The target is a DUF600 family protein from Rhizobiaceae.

Target sequence: MSDNSDFMQAIAEGVARYLNAEPIGWEEFSVVVEIDDQGYVSGTYGYAYTTTGDPSAFAPDIDDIEDAVHAYWESLRPANDKGFIKMLFQANRHTGKVNADFEYDNSARWAVTPANIDDIISLLRPNLKSISSINDHGAELLGEYAVPNVRKGPEGDLDR

Starting binder sequence: MRRRRTVVVFRIRPPADTPIIDIEIIRVEDDDGDVEVEVDVEVEQRPPRPRRPRPRYRNYRREFVFELPGFTVIILVQVLRDGTVRVTVRIRPQ

Folding the sequences together gives this model.
């Protein structure tokens, strides 16, 4: 059973399913996923990015991603230890690259605050256009896997 | 600079036997510096999830504080003993 890439692919597919069902254009997204002490999703928020327009705020449907997030959380949790409390999950539709970054202690990480609200959209913007965006944990494990289903018929019309 | 529009969207699931709560906060500042804040809250009833622990009736209480330029938005989510979800929104200008 392939573990890491399967979990991340399922998460990315769940987020993309939500975005593709909305009138939201996207080439990249960032989603912050909040996790309770039992490994279930307690909250989501994020932004969808394009090269041609302003980013769009959104929150993926919790039910679309929770099973995959919980399984990922369990797979990364050492023997009955605490798992992560937040995850920043990012994807690029064009390159098929994904990134996951985990927070175990600081519930304020990636939070929208008065001090950062004008900058948070930029601070959360993915940098997945090149391999140099590898972080210390998740990105190296997924650098070769395409996660979003990039084979789209009518929805794949990229020239506007 | 004409107007600035800031949007934040959250989905929250309290741990009790409760639905998903959708929160959208929209802040608009016009050219005169006037600020308007709108908070939309929706409650989405969902079927129970097979993998979630059985809900327990208890006084769940969680406060979300969003300090925006010119405004503070305070959202209080409570789950009462009978499973009723109560959402209180308070907006305070600065």
């Amino acid at each position: 059973m392939s573990d890491n890439s399967d979990f991340m692919q399922a998460i990315a597919e769940g987020v993309a399913r939500y975005l593709n069902a909305e009138p939201i254009g996207w080439e990249e997204f960032s989603v912050v996923v909040e996790i309770d002490d039992q490994g279930y999703v307690s909250g989501t928020y994020g932004y969808a990015y394009t090269t041609t327009g302003d980013p769009s705020a959104f929150a993926p449907d919790i039910d679309d991603i929770e099973d995959a997030v919980h399984a990922y959380w369990e797979s990364l949790r050492p023997a009955n230890d605490k798992g992560f409390i937040k995850m920043l999950f990012q994807a690029n539709r064009h390159t098929g690259k994904v990134n996951a970054d985990f927070e175990y202690d600081n519930s304020a990480r990636w939070a929208v605050t008065p001090a950062n609200i004008d900058d948070i959209i930029s601070l959360l913007r993915p940098n997945l256009k090149s391999i140099s965006s590898i972080n210390d944990h998740g990105a190296e494990l997924l650098g070769e896997y395409a996660v979003p289903n990039v084979r789209k018929g009518p929805e794949g019309d990229l020239d506007r | 600079m004409r107007r600035r529009r800031t949007v934040v969207v959250f989905r929250i699931r309290p741990p009790a036997d409760t639905p998903i709560i959708d929160i959208e906060i929209i802040r608009v500042e016009d050219d005169d510096g006037d600020v308007e804040v709108e908070v939309d809250v929706e409650v989405e009833q969902r079927p129970p999830r097979p993998r979630r622990p059985r809900p327990r009736y208890r006084n769940y209480r969680r406060e979300f504080v969003f300090e925006l330029p010119g405004f503070t938005v305070i959202i209080l989510v409570q789950v009462l003993r009978d499973g009723t979800v109560r959402v209180t929104v308070r907006i305070r200008p600065q």

All structures here are computed, and every effect on binding is a prediction drawn from them rather than a measurement.

## Trial 1: Arg11 to Ala

There is reason to expect that swapping binder Arg11 to Ala leaves binding about level with the parent sequence, meaning the best design so far, here the starting one. In the binder's first strand, Arg11 hydrogen-bonds to target Tyr18 and the Ala59 backbone and lies against Ile62. Alanine loses those hydrogen bonds but keeps the Ile62 contact and the backbone pairing with target Thr44, which may be enough. The parent sequence stays.

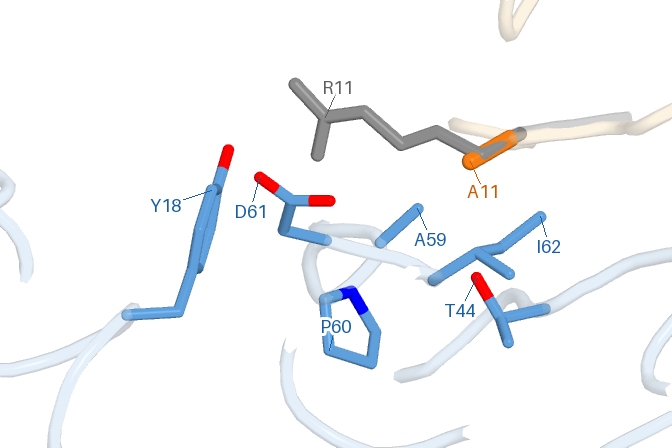
Arg11 to Ala near target Tyr18, Thr44, Ala59 and Ile62, with the old side chain gray, the new one orange and target residues blue. Only one of the repeated predictions is pictured each time, with dashes for its possible hydrogen bonds; the discussion ignores those that don't recur across predictions.

## Trial 2: Arg46 to Tyr

Swapping binder Arg46 to Tyr is predicted to be unfavorable for binding. This loop arginine forms salt bridges with target Asp61 and Asp63, whereas tyrosine finds no lasting partner. Binder Arg52 also loses its salt bridge to target Asp36. The lost charge, the bulky ring or both could be responsible, and the swap is dropped.

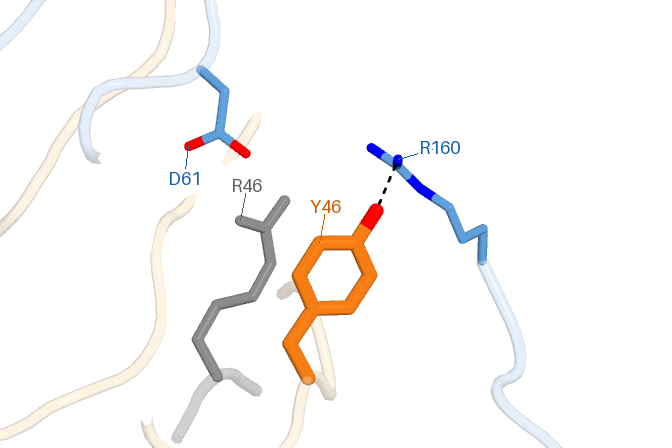
Arg46 to Tyr, with target Asp61 and Arg160.

## Trial 3: Arg62 to Tyr

The binder bearing Arg62 to Tyr is expected to engage the target about as tightly as the parent sequence does. Arg62, in the fourth strand, pairs with target Glu34, while tyrosine makes no stable contact. That salt bridge seems dispensable, as exposed ion pairs often are because water competes for both charges. The parent sequence is unchanged.

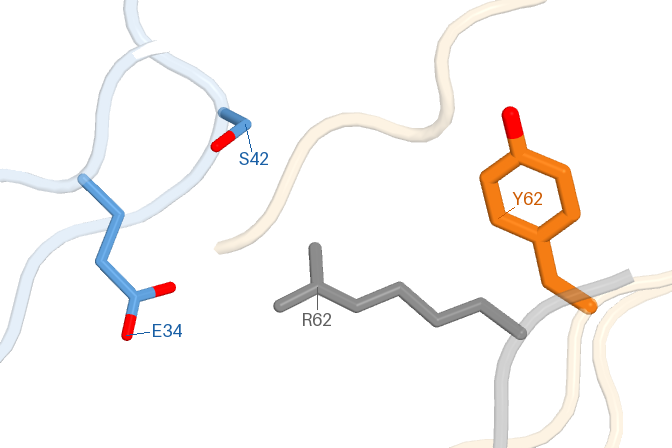
Arg62 to Tyr, with target Glu34 and Ser42.

## Trial 4: Arg46 to Met

For binder Arg46 to Met, the model indicates essentially unaltered binding. Like tyrosine, methionine gives up the salt bridges to target Asp61 and Asp63 and forms nothing steady in their place. Lost charge alone therefore cannot explain trial 2. The loop may accommodate a flexible chain more easily than a rigid ring. Arg46 is retained.

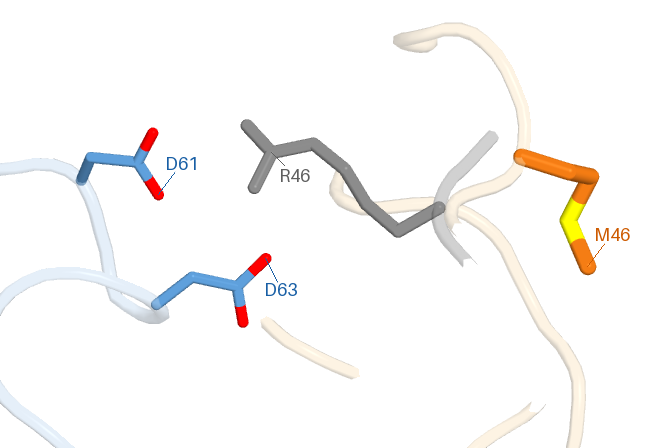
Arg46 to Met, with target Asp61 and Asp63.

## Trial 5: Val9 to Ala

We can expect that swapping binder Val9 to Ala makes binding neither stronger nor weaker. Valine, in the first strand, rests against target Ala57 and Phe58, and alanine reaches the same residues. A methyl group appears sufficient here, but with no clear gain the swap is not carried forward.

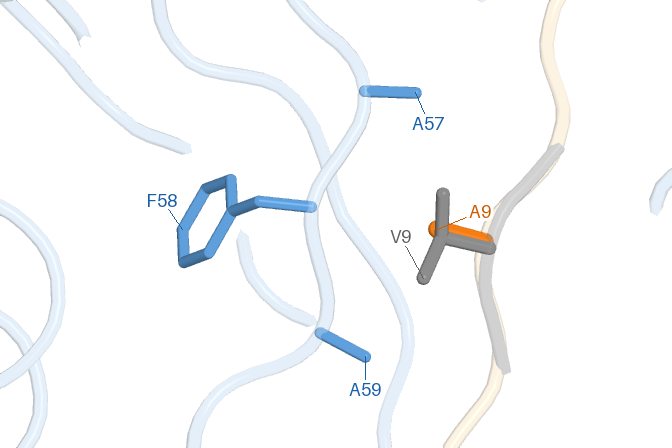
Val9 to Ala, with target Ala57, Phe58 and Ala59.

## Trial 6: Arg13 to Tyr

Binder Arg13 to Tyr is computed to be unfavorable for binding. This first-strand arginine pairs its backbone with target Ser42 and forms salt bridges with the helical residues Asp63 and Glu66. Tyrosine keeps the pairing, touches Ser42 and Ile62, and hydrogen-bonds to the Ile62 backbone. These contacts apparently cannot replace the attraction to the acidic helix, and Arg13 stays.

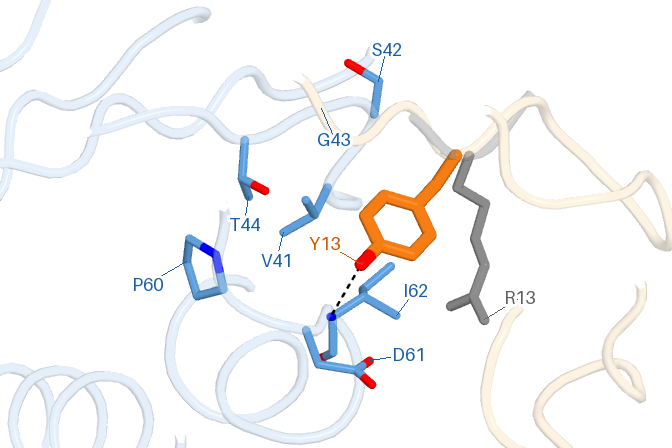
Arg13 to Tyr, with target Ser42, Thr44 and Ile62.

## Trial 7: Arg49 to Tyr

With Arg49 swapped to Tyr, the binder is predicted to hold the target about as tightly as the parent sequence does. The loop arginine forms salt bridges with target Asp63, Glu66 and Asp67. Tyrosine lies across the same residues and hydrogen-bonds to Asp67, which plausibly compensates for the missing charge. The swap is not adopted.

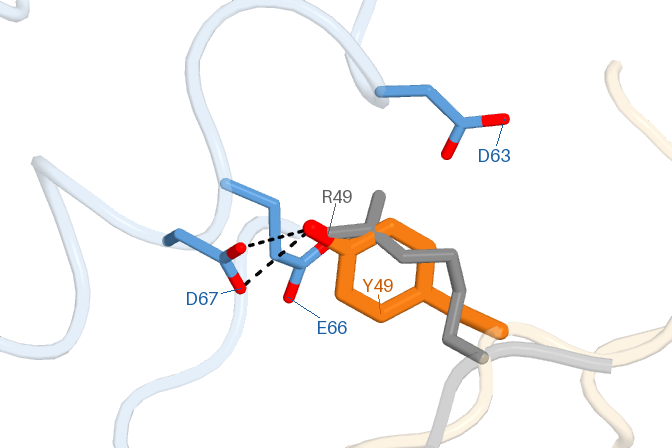
Arg49 to Tyr, with target Asp63, Glu66 and Asp67.

## Trial 8: Arg13 to Ile

The model's result for binder Arg13 to Ile is impaired binding. Isoleucine preserves the backbone pairing with target Ser42 and contacts Ile62, but cannot form salt bridges with Asp63 and Glu66. As in trial 6, binder Arg11 also loses its close fit against target Tyr18 and Ile62. With an aromatic and an aliphatic replacement both falling short, positive charge probably matters at position 13, and arginine remains.

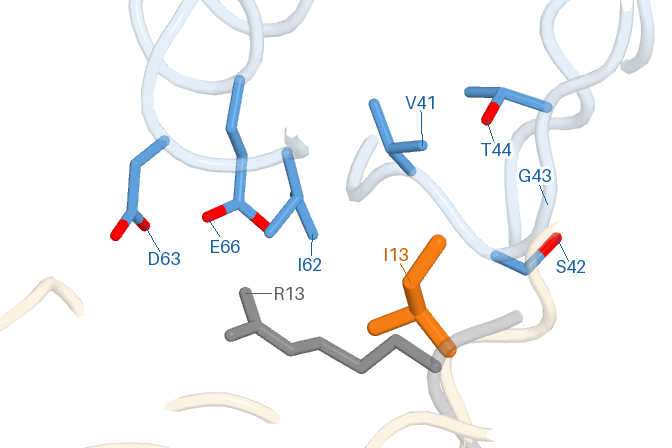
Arg13 to Ile, with target Ser42, Ile62, Asp63 and Glu66.

## Trial 9: Val9 to Pro

There is reason to expect that binder Val9 to Pro makes binding much weaker. Where valine sits against target Ala57 and Phe58, the proline variant yields no reliable bound structure. Since alanine is tolerated, the backbone is the likely problem: proline lacks an amide hydrogen and can distort the strand that pairs with the target. The swap is discarded.

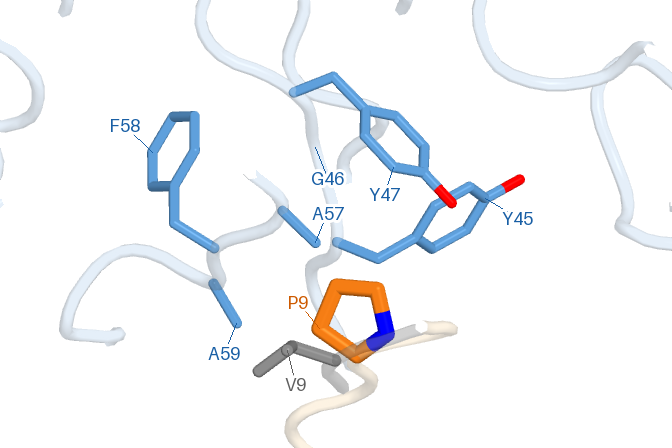
Val9 to Pro, with target Tyr45, Tyr47, Ala57 and Phe58.

## Trial 10: Pro69 to Tyr

Binder Pro69 to Tyr is predicted to be highly favorable for binding. Neither residue makes steady contact with the target from this loop. Elsewhere, binder Phe10 gains contact with target Val112, while binder Thr6, Val7 and Val8 lose contact with target Ile117, Ala57 and Val112, respectively. These changes do not explain so large a gain, though removing proline might let the binder's fold settle differently. This variant becomes the parent sequence.

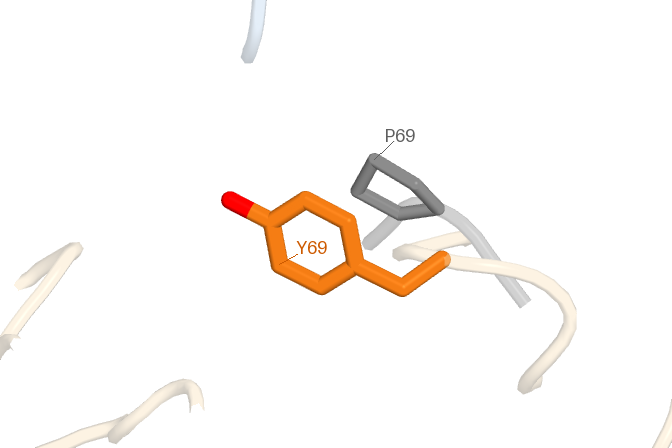
Pro69 to Tyr, with no target residue near enough to be drawn.

## Trial 11: Phe10 to Ala

The binder bearing Phe10 to Ala is expected to engage the target less tightly than the new parent sequence does. The first-strand phenylalanine nestles against target Tyr45 and Val112, whereas alanine only grazes Thr44, Tyr45 and Ala59. The binder shifts, and its Val7 loses a backbone hydrogen bond to target Tyr47. The ring seems to anchor the strand on a hydrophobic patch, and Phe10 is kept.

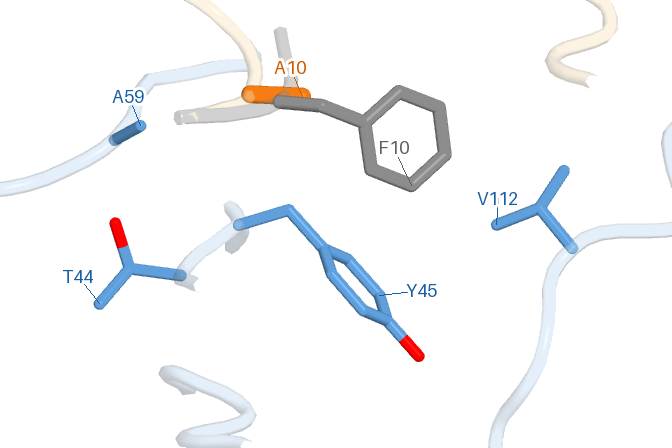
Phe10 to Ala, with target Thr44, Tyr45, Ala59 and Val112.

## Trial 12: Pro53 to Arg

Modelling of binder Pro53 to Arg gives essentially unaltered binding. The loop proline leans on target Tyr40, and arginine touches Gln38 instead, without forming a salt bridge. One loop contact seems to substitute for another, and the parent sequence stands.

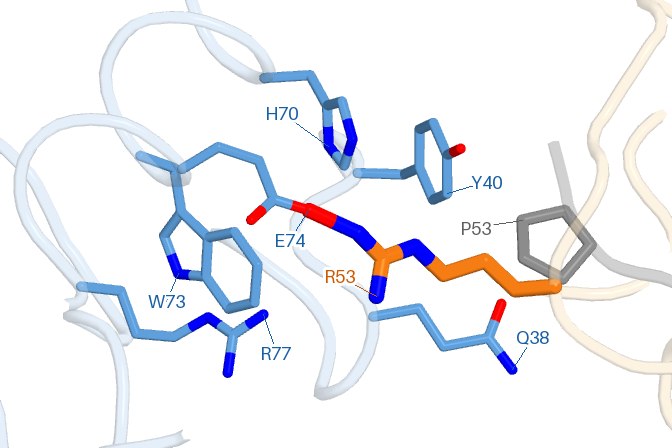
Pro53 to Arg, with target Gln38, Tyr40 and nearby Glu74.

## Trial 13: Arg11 to Glu

We can expect that binder Arg11 to Glu makes binding far weaker. Arginine contacts target Tyr18, Thr44, Ala59 and Ile62, but with glutamate the complex cannot be placed with confidence. Alanine was tolerated, albeit in the earlier parent sequence, so the added negative charge is the likelier cause than the missing arginine. A carboxylate may be repelled by the acidic region around target Asp61. The swap is dropped.

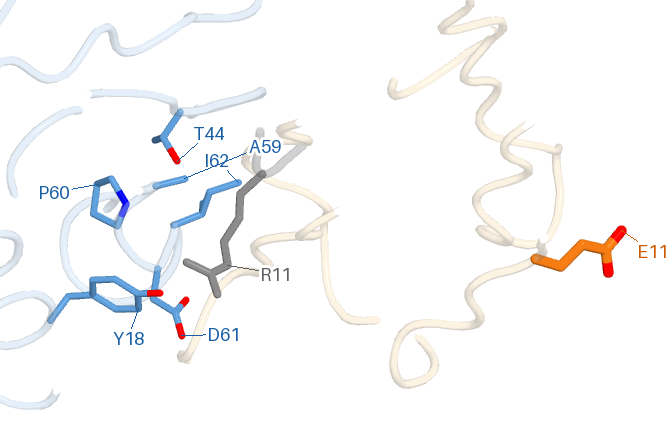
Arg11 to Glu, with target Tyr18, Ala59, Asp61 and Ile62.

## Trial 14: Arg13 to Tyr

Binder Arg13 to Tyr, now made alongside Tyr69, is predicted to be strongly unfavorable for binding. In this parent sequence, arginine pairs with the target Ser42 backbone, touches Ile62 and forms a salt bridge with Asp63. The tyrosine variant has no dependable bound arrangement to inspect. The result again suggests a need for positive charge, though contacts cannot explain why the penalty exceeds that in trial 6. Arg13 stays.

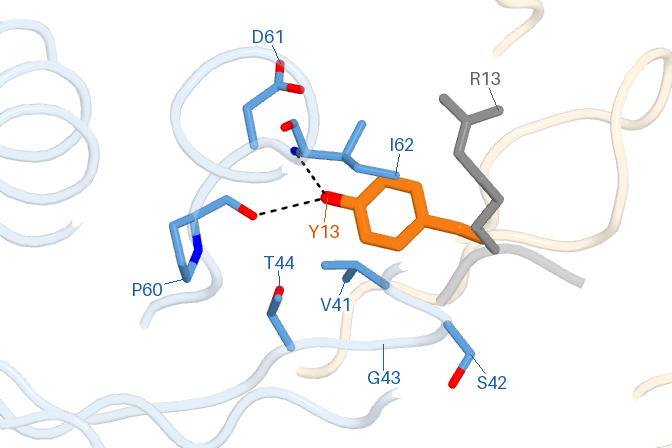
Arg13 to Tyr, with target Ser42, Asp61 and Ile62.

## Trial 15: Val9 to Ala

With Val9 swapped to Ala alongside Tyr69, the binder is predicted to engage the target more tightly than the parent sequence does. Alanine keeps valine's contacts with target Ala57 and Phe58 and gives up Ala59. Nearby, binder Thr6 gains backbone pairing with target Ala57, and binder Arg5 hydrogen-bonds to the target Pro55 backbone. The smaller side chain may let this end of the strand settle closer. The same swap was neutral in trial 5, so its value seems to depend on the surrounding sequence. This variant becomes the parent sequence.

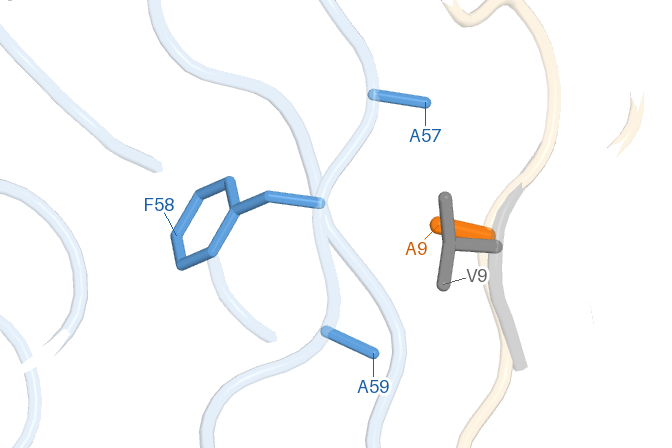
Val9 to Ala, with target Ala57, Phe58 and Ala59.

## Trial 16: Ile12 to Arg

The model's result for binder Ile12 to Arg is severely impaired binding. Isoleucine, in the first strand, only brushes target Ser42, Gly43 and Ile62. Arginine gains a salt bridge with target Glu34, but binder Arg5 loses its hold on target Asp54 and Pro55. A long, charged side chain may disturb how the strand sits, although the contacts only partly account for so large a loss. Ile12 is kept.

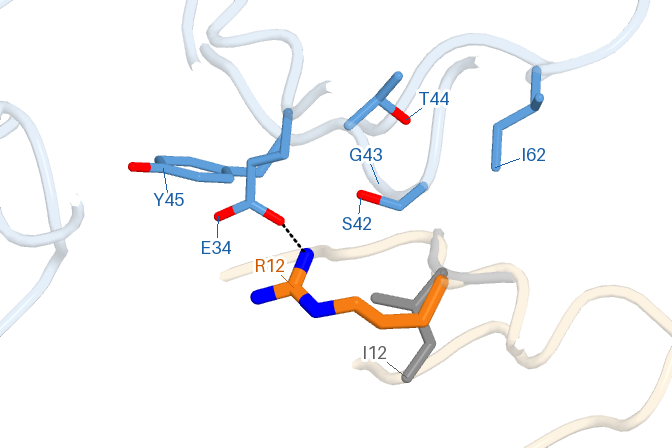
Ile12 to Arg, with target Glu34, Ser42, Gly43 and Ile62.

## What this target wants

The best design comes from trial 15 and carries Pro69 to Tyr and Val9 to Ala. Its interface is confidently modelled, and it is predicted to bind far better than the starting binder.

Final binder sequence: MRRRRTVVAFRIRPPADTPIIDIEIIRVEDDDGDVEVEVDVEVEQRPPRPRRPRPRYRNYRREFVFELYGFTVIILVQVLRDGTVRVTVRIRPQ

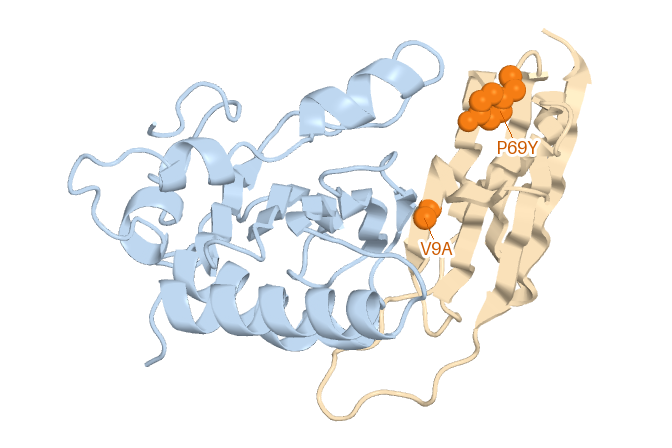
The final complex, with the target pale blue, the binder pale orange, and binder Ala9 and Tyr69 as orange spheres.

The predictions favor a binder whose first strand carries the interface, making backbone hydrogen bonds from positions 6, 7, 11 and 13 to target Ala57, Tyr47, Thr44 and Ser42. Along that strand they favor small alanine at 9 against target Ala57 and Phe58, a large hydrophobic ring at 10 against Tyr45 and Val112, isoleucine over arginine at 12, and arginine at 13 facing Asp63 and Glu66. Position 11 accepts arginine or alanine. Away from direct contact, tyrosine at 69 is strongly preferred to proline, for reasons that remain unclear.

The salt bridges from binder positions 46, 49 and 62 each appear replaceable, as does Pro53. The predictions argue against proline at 9, alanine at 10, negative charge at 11, uncharged replacements at 13 and tyrosine at 46. Although the target surface is acidic, the added arginines bring no predicted gain: positive charge is favored only where the geometry suits it.